# Notes on a minibinder for an HPt domain

A histidine, set in a helix alongside small and nonpolar side chains, was the most distinctive residue of the site. It belonged to the target, an HPt domain-containing protein from unclassified Acidobacteriota.

Target sequence: MGDMSAIVTEFIEEGNEKADQVERHLIQLEKNPGSRELLAEVFRAMHTIKGATSFLGFTKLCALTHTGESLLVPLRDGTLVTNQEIISALLSLVDAVREILTEIAATGQEGSKDYTALMSTLTQLRKPY

Starting minibinder, 63 residues: MKKLTKKEKRIKEYFKPLGDYKKKKGLIKSKEDYEFEEELFIKYFVKLEDKIIKKNIKKVIKQ

The two are predicted to dock like this:
């Protein structure tokens, strides 16, 4: 018994693995910001985390990963140019994902920390200039 | 065509109301995204009893 518990545990493990993967690729992007391969890998990892959050009812994490995804689409498509400000904001998003996953692991809930400022930053960075 | 077990076919059917809800909310915008989320849903929920899956879907949609 505890099948939902086991699935949540599996999600947390996969979520942390994908967060680590995203962080490694973002660091590589600092040295190669035009790499569409790295951007596609980051997008795919974020997409996987987001997809599972909606089935499990983790709405805060879903909103965060959705916001990150929305920034990653034009980066992957080449209509927005990757720069250090974007990479730093995405690294902050990875930190936020980890914080929420830690809260879920400890309490079963996403915690009460407010990520509105981070989501606003990510949304503003989508605007081409 | 992918061959799904009987349980996987039931879980695919259970996904439809959630997928439709997400389309209405603008959370799924392409056929490719729908199919990806459907596959992921089946992957996570194939090990659960149907009653638990249905209860979870109702909770998510009510939010």
């Amino acid at each position: 018994m505890g099948d939902m518990s086991a699935i949540v545990t599996e999600f947390i493990e996969e979520g942390n693995e994908k967060a680590d993967q995203v962080e490694r690729h973002l660091i590589q992007l600092e040295k190669n910001p035009g790499s569409r391969e790295l951007l596609a890998e980051v997008f795919r990892a974020m997409h996987t985390i987001k997809g599972a959050t909606s089935f499990l009812g983790f709405t805060k994490l879903c909103a965060l990963t959705h916001t990150g995804e929305s920034l990653l689409v034009p980066l992957r498509d080449g209509t927005l140019v990757t720069n250090q400000e974007i990479i730093s904001a995405l690294l902050s998003l990875v930190d936020a994902v980890r914080e929420i996953l830690t809260e879920i692991a400890a309490t079963g809930q996403e915690g009460s920390k407010d990520y509105t400022a981070l989501m606003s930053t990510l949304t503003q960075l989508r605007k081409p200039y | 065509m992918k061959k799904l077990t009987k349980k996987e076919k039931r879980i695919k059917e259970y996904f439809k109301p959630l997928g439709d809800y997400k389309k209405k909310k603008g959370l799924i915008k392409s056929k490719e995204d729908y199919e990806f989320e459907e596959e992921l849903f089946i992957k996570y929920f194939v090990k659960l009893e149907d009653k638990i899956i249905k209860k979870n879907i109702k909770k998510v949609i009510k939010q």

All structures and binding changes here came from computational modelling, and none was measured. Each mutant was made from the best design so far, called the baseline, and compared with it. Every swap was in the binder, which at the start had no reliably predicted position on the target.

Mutant 1. Glu37→Phe and Lys43→Arg, when compared with the starting baseline, produced tighter predicted binding. The binder now settled into a definite pose, with both of these helix 2 positions facing the target. Phe37 lay against target His47, Lys50 and Gly51, and Arg43 formed a salt bridge with target Glu14. Glycine leaves a shallow hollow on a helix, which probably suited an aromatic ring better than a charged carboxylate, while arginine offers a broad, positively charged end for pairing with glutamate. The swaps came together, so neither could be credited alone. Both were carried forward.

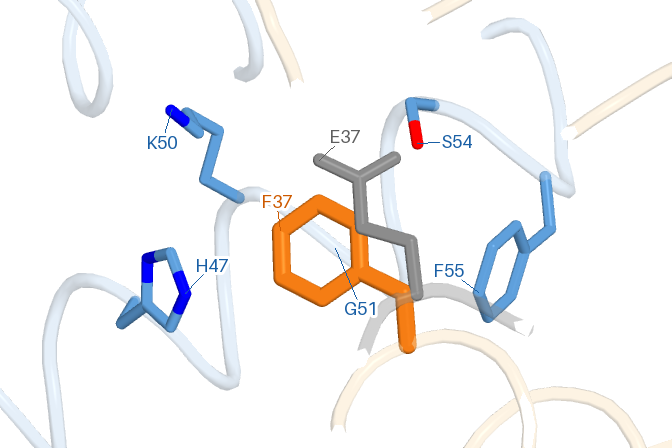
Glu37→Phe is shown near target His47, Lys50 and Gly51, with the old side chain in gray, the new one in orange and target residues in blue. In every panel, a dashed line is a polar contact in that particular model; some don't hold up in repeat predictions, and the text doesn't count them.

Mutant 2. The Lys22→Asp variant was predicted to show far weaker binding than the baseline. Lys22, in helix 1, had rested against target Ser54 and hydrogen-bonded to it. With aspartate there, the binder could no longer be placed with confidence. Lysine has a long hydrocarbon stem, whereas aspartate holds its charge close to the backbone, so the swap may have put a group that needs water where nonpolar packing was more suitable. Lys22 stayed.

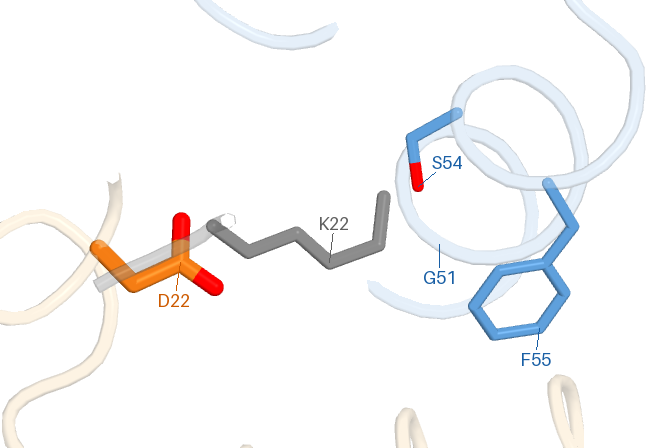
Lys22→Asp is shown near target Gly51, Ser54 and Phe55, with the mutant laid onto the earlier design's pose.

Mutant 3. With Phe37→Glu and Leu40→Gln, the binder was expected to grip the target worse. In the baseline, Phe37 had covered target His47, Lys50 and Gly51, and Leu40, one turn along helix 2, had covered target Thr48, Gly51, Ala52 and Phe55. The mutant had no dependable pose. Making this continuous nonpolar patch polar was the likely cause, although the share of each swap was unknown. The binder still carried Arg43, which evidently could not hold the pose against this pair of changes. Neither swap was kept.

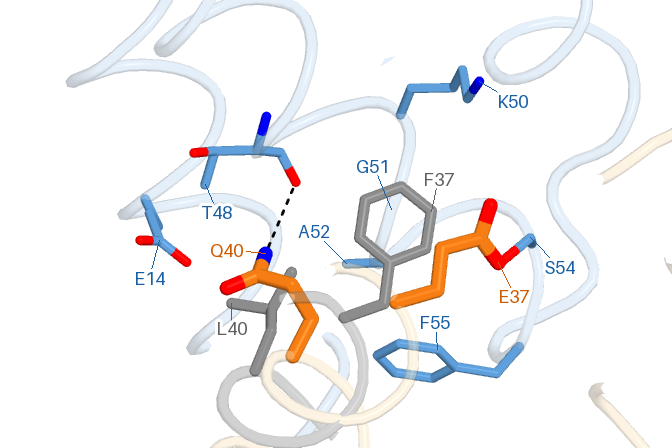
Leu40→Gln and Phe37→Glu are shown with target residues including Thr48, Lys50, Gly51, Ala52 and Phe55.

Mutant 4. Gln63→Met rendered the binder neither appreciably more nor less potent in predicted binding. Gln63, the last residue of the chain, had only grazed Gly57 in a target loop, and methionine leaned on that glycine more fully. Chain ends tend to be mobile, which may be why the extra contact counted for little. The baseline was unchanged.

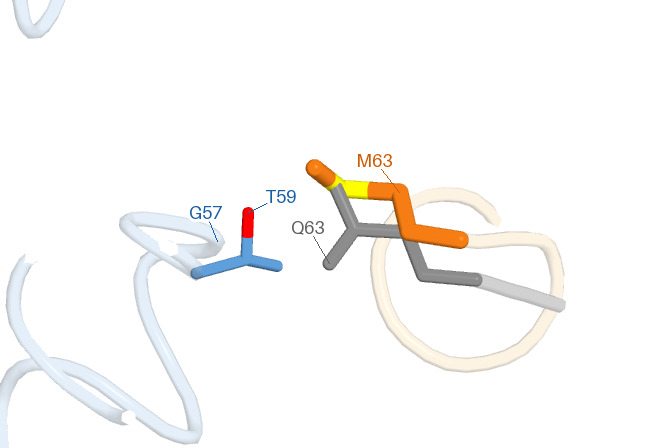
Gln63→Met is shown beside target Gly57 and Thr59.

Mutant 5. The call for Phe36→Leu was that predicted binding went down. Phe36, in helix 2, had lain across target His47 and Thr48, and the leucine mutant found no convincing position on the target. Leucine is still hydrophobic but is branched and lacks a flat ring, which suggested that hydrophobicity alone was not enough beside this histidine. Phe36 was retained.

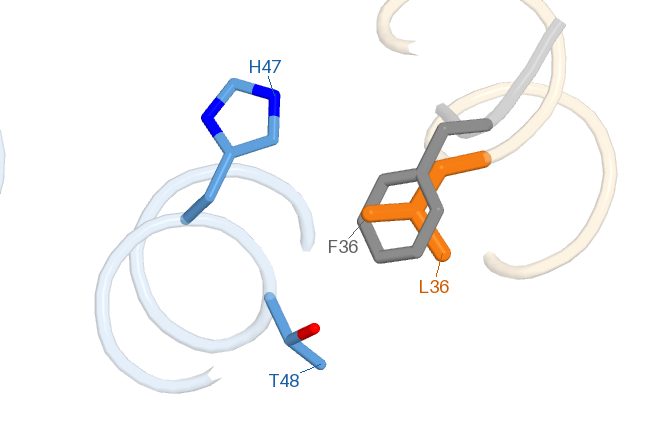
Phe36→Leu is shown beside target His47 and Thr48.

Mutant 6. Asn56→Gln produced tighter computed binding than the baseline. Before and after the swap, this helix 3 residue touched target Met4 and hydrogen-bonded to the backbone of target Phe55, so the contacts did not explain the gain. Glutamine carries the same amide on a chain one carbon longer, and it may have reached that backbone with less strain. This mutant became the baseline.

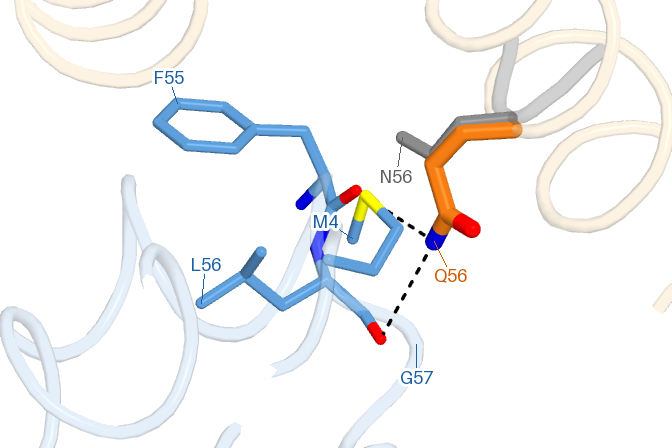
Asn56→Gln is shown with target Met4, Phe55, Leu56 and Gly57.

Mutant 7. The variant carrying Glu49→Trp and Gln63→Thr was expected to show far weaker binding than the baseline. Glu49, in a binder loop, had made no lasting contact with the target, and Gln63 had only brushed target Gly57 and Thr59. Even so, the mutant lost its well-defined pose, a result those sparse contacts did not account for. A bulky tryptophan might have disturbed the loop between helices 2 and 3, but the effects of the swaps could not be separated. Both were dropped.

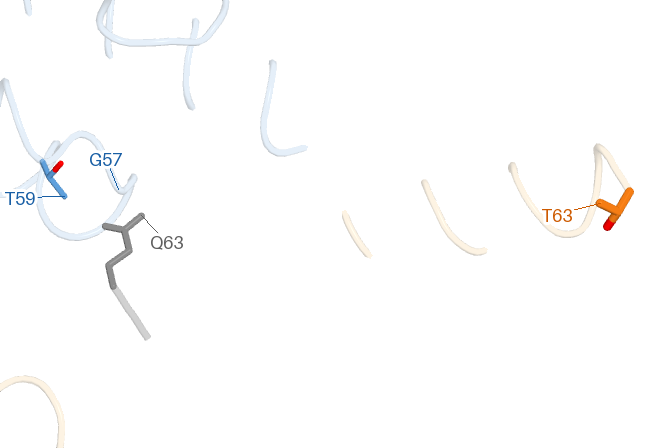
Gln63→Thr is shown near target Gly57 and Thr59, with the mutant laid onto the earlier design's pose.

Mutant 8. With Leu27→Trp and Phe36→Ser, the modelled binder gripped the target about the same. Leu27, in a loop, had sat against target Cys62 and His66 while its backbone hydrogen-bonded to target Lys50. Tryptophan touched all of these residues but lacked that bond. Ser36 gave up the ring's packing against target His47 and Thr48 and hydrogen-bonded to His47 instead, while binder Asp33 lost its own bond to that histidine. Gains and losses may have cancelled, though neither swap was tried alone. The baseline kept Leu27 and Phe36.

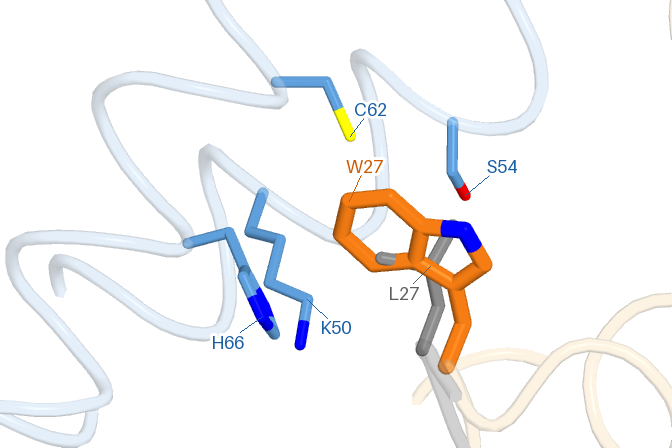
Leu27→Trp is shown with target Lys50, Ser54, Cys62 and His66.

Mutant 9. Phe41→His rendered the binder far less potent in predicted binding. Phe41, in helix 2, had met the ring of target Phe55, and with histidine no trustworthy pose emerged. Histidine is also aromatic, but it is smaller and its nitrogens need hydrogen-bond partners when buried. The size of the loss suggested that this spot required a nonpolar surface. Phe41 stayed.

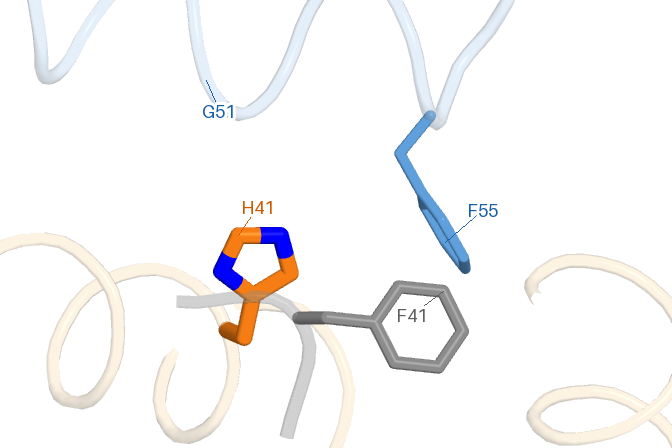
Phe41→His is shown beside target Gly51 and Phe55.

Mutant 10. For Gln56→Tyr, the computed call was that binding went down. Tyrosine preserved the contact with target Met4 and the hydrogen bond to the backbone of target Phe55, and it added packing against Phe55. However, binder Val60, a turn further along helix 3, lost its own contact with that residue. The large ring may have crowded its neighbour away, giving up more than it gained. Gln56 was retained.

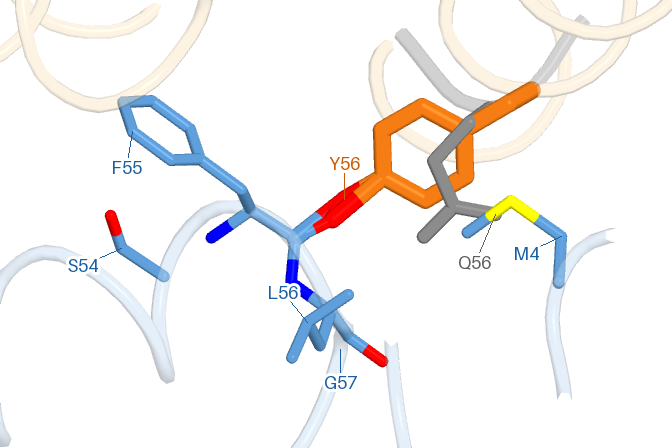
Gln56→Tyr is shown with target Met4, Ser54, Phe55, Leu56 and Gly57.

Mutant 11. Leu40→Ser, set against the baseline, produced looser predicted binding. Leucine had spanned target Thr48, Gly51, Ala52 and Phe55, whereas serine reached only Phe55. The small, polar side chain probably left the hollow over the target's glycine and alanine unfilled. Unlike mutant 3, this one isolated position 40 and showed that its leucine mattered in its own right. The swap was discarded.

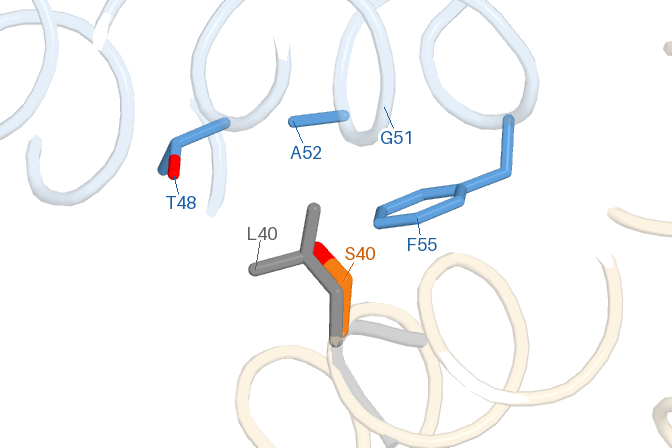
Leu40→Ser is shown with target Thr48, Gly51, Ala52 and Phe55.

Mutant 12. The Ile52→Val variant was predicted to bind on par with the baseline. At this helix 3 position, both side chains rested against target Met4. Valine is one carbon smaller but similarly branched and nonpolar, and it apparently supplied enough surface for the methionine. Ile52 stayed in place.

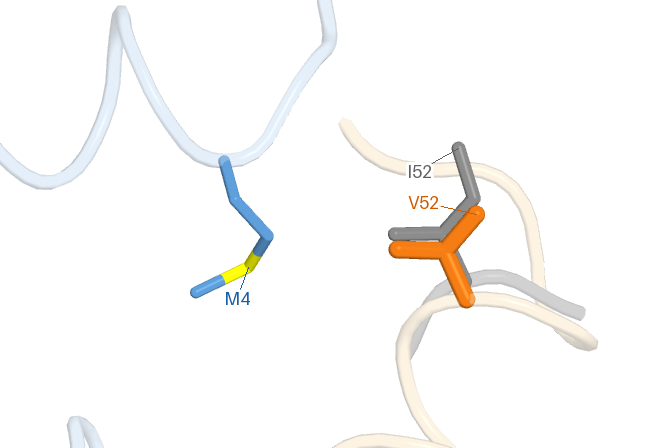
Ile52→Val is shown beside target Met4.

Mutant 13. With Lys22→Leu, the binder was computed to grip the target far better. Lysine had hydrogen-bonded to both the backbone and the side chain of target Ser54, besides lying against it. Leucine kept only the packing. Hydrogen bonds made by a charged, flexible side chain can be worth less than the cost of removing its water and holding it still, and leucine probably covered the serine more cheaply. Together with the aspartate result, this pointed to nonpolar contact as the useful feature at position 22. The mutant became the baseline.

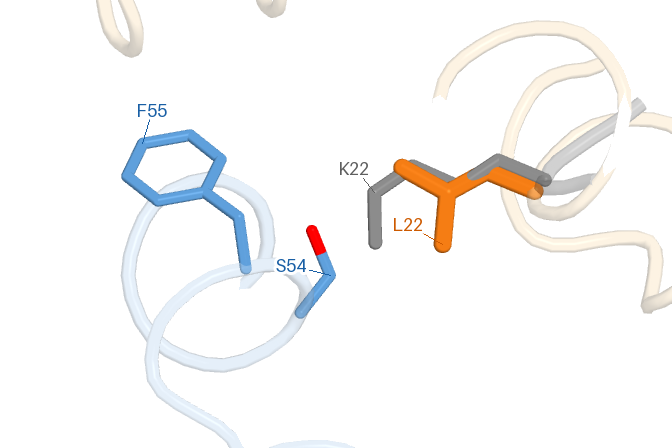
Lys22→Leu is shown beside target Ser54 and Phe55.

Mutant 14. Lys51→Glu left the binder about as potent as the baseline in predicted binding. Neither residue at this helix 3 position kept steady contact with the target, although nearby binder Glu49 came to touch target Met1 in the mutant. The charge reversal was probably tolerated because it lay outside the interface, and the new contact at the tip of the target chain brought no evident benefit. The swap was not adopted.

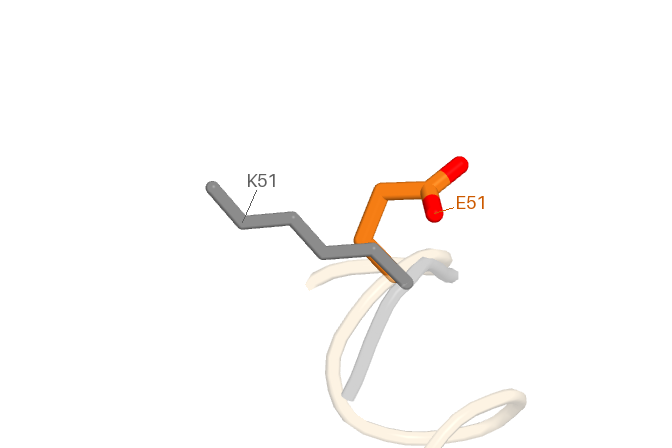
Lys51→Glu is shown with no target residue close enough to be drawn.

Mutant 15. The call for Phe36→Leu, now on a baseline carrying Leu22 and Gln56, was that predicted binding went down. This time a pose survived, so the changes could be inspected. Leu36 still touched target His47 but no longer reached Thr48, and binder Leu40 lost contact with target Ala52. The ring therefore seemed both to cover more of the target than leucine and to help seat the next turn of helix 2. Phe36 was again retained.

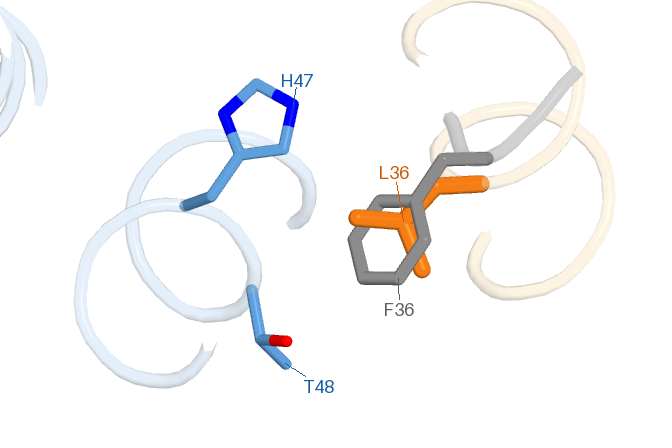
Phe36→Leu is shown next to target His47 and Thr48.

Mutant 16. Leu48→Ser produced modelled binding roughly equivalent to the baseline's. Leu48, in the loop after helix 2, had lain against target Gly2, Asp3 and Ile7, while serine only skimmed Gly2 and Ile7. Binder Phe45 picked up a contact with target Ile7, which may have made up for the loss. Packing against the loop at the start of the target chain may also have been worth little. Leu48 stayed.

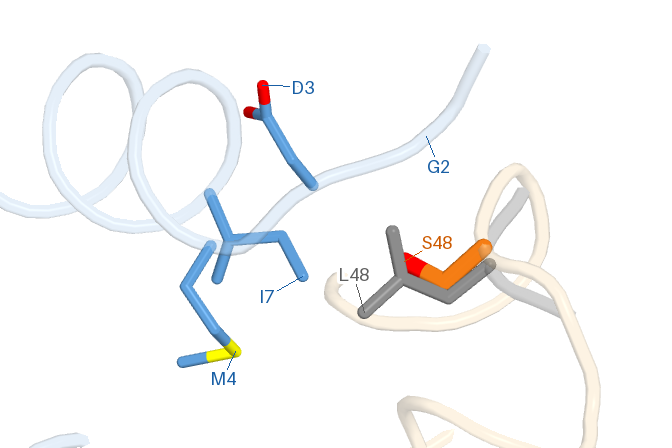
Leu48→Ser is shown with target Gly2, Asp3, Met4 and Ile7.

The best design overall was mutant 13, which carried Lys22→Leu, Glu37→Phe, Lys43→Arg and Asn56→Gln. Its predicted binding was far better than that of the starting design, and its interface was modelled with confidence.

Final sequence: MKKLTKKEKRIKEYFKPLGDYLKKKGLIKSKEDYEFFEELFIRYFVKLEDKIIKKQIKKVIKQ

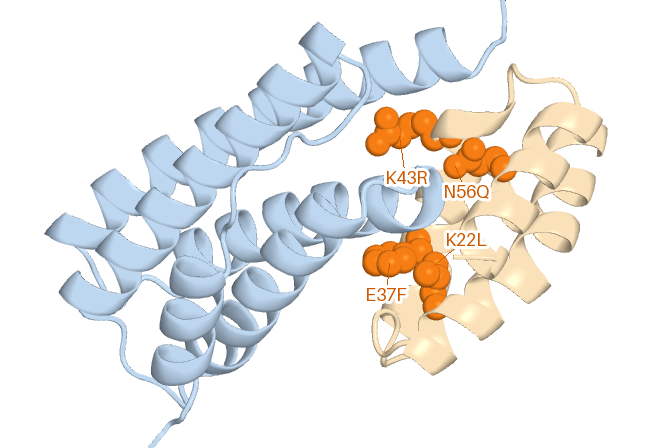
The whole final complex is shown with the target in pale blue, the binder in pale orange and the side chains that differ from the start as orange spheres.

Against this target, the predictions favored a broad nonpolar face on binder helix 2, laid over the target helix from His47 to Phe55. Phe36 and Phe37 put rings against target His47, Leu40 filled the space over target Gly51 and Ala52, and Phe41 met target Phe55. Binder Tyr44 and Phe45, which were never swapped, extended this face toward target Met4, Ile7, Phe11 and Leu56. Polar contacts bordered it, with binder Arg43 and Tyr44 engaging target Glu14 and binder Asp33 bonding to target His47. The benefit of Phe37 and Arg43 was established only as a pair.

Outside helix 2, the predictions favored a nonpolar leucine at binder position 22 against target Ser54. At position 56 they preferred glutamine to either the shorter asparagine or the bulkier tyrosine, and in the final design it bonded to the backbone of target Phe55 and Leu56. Binder positions 48, 51, 52 and 63 each tolerated a single swap without clear gain.

The predictions argued against aspartate at binder position 22, polar replacements at 40 and 41, and leucine at 36, where serine was tolerated in the company of Trp27. They also disfavored Trp49 combined with Thr63, so a position with little target contact could not be assumed safe to change.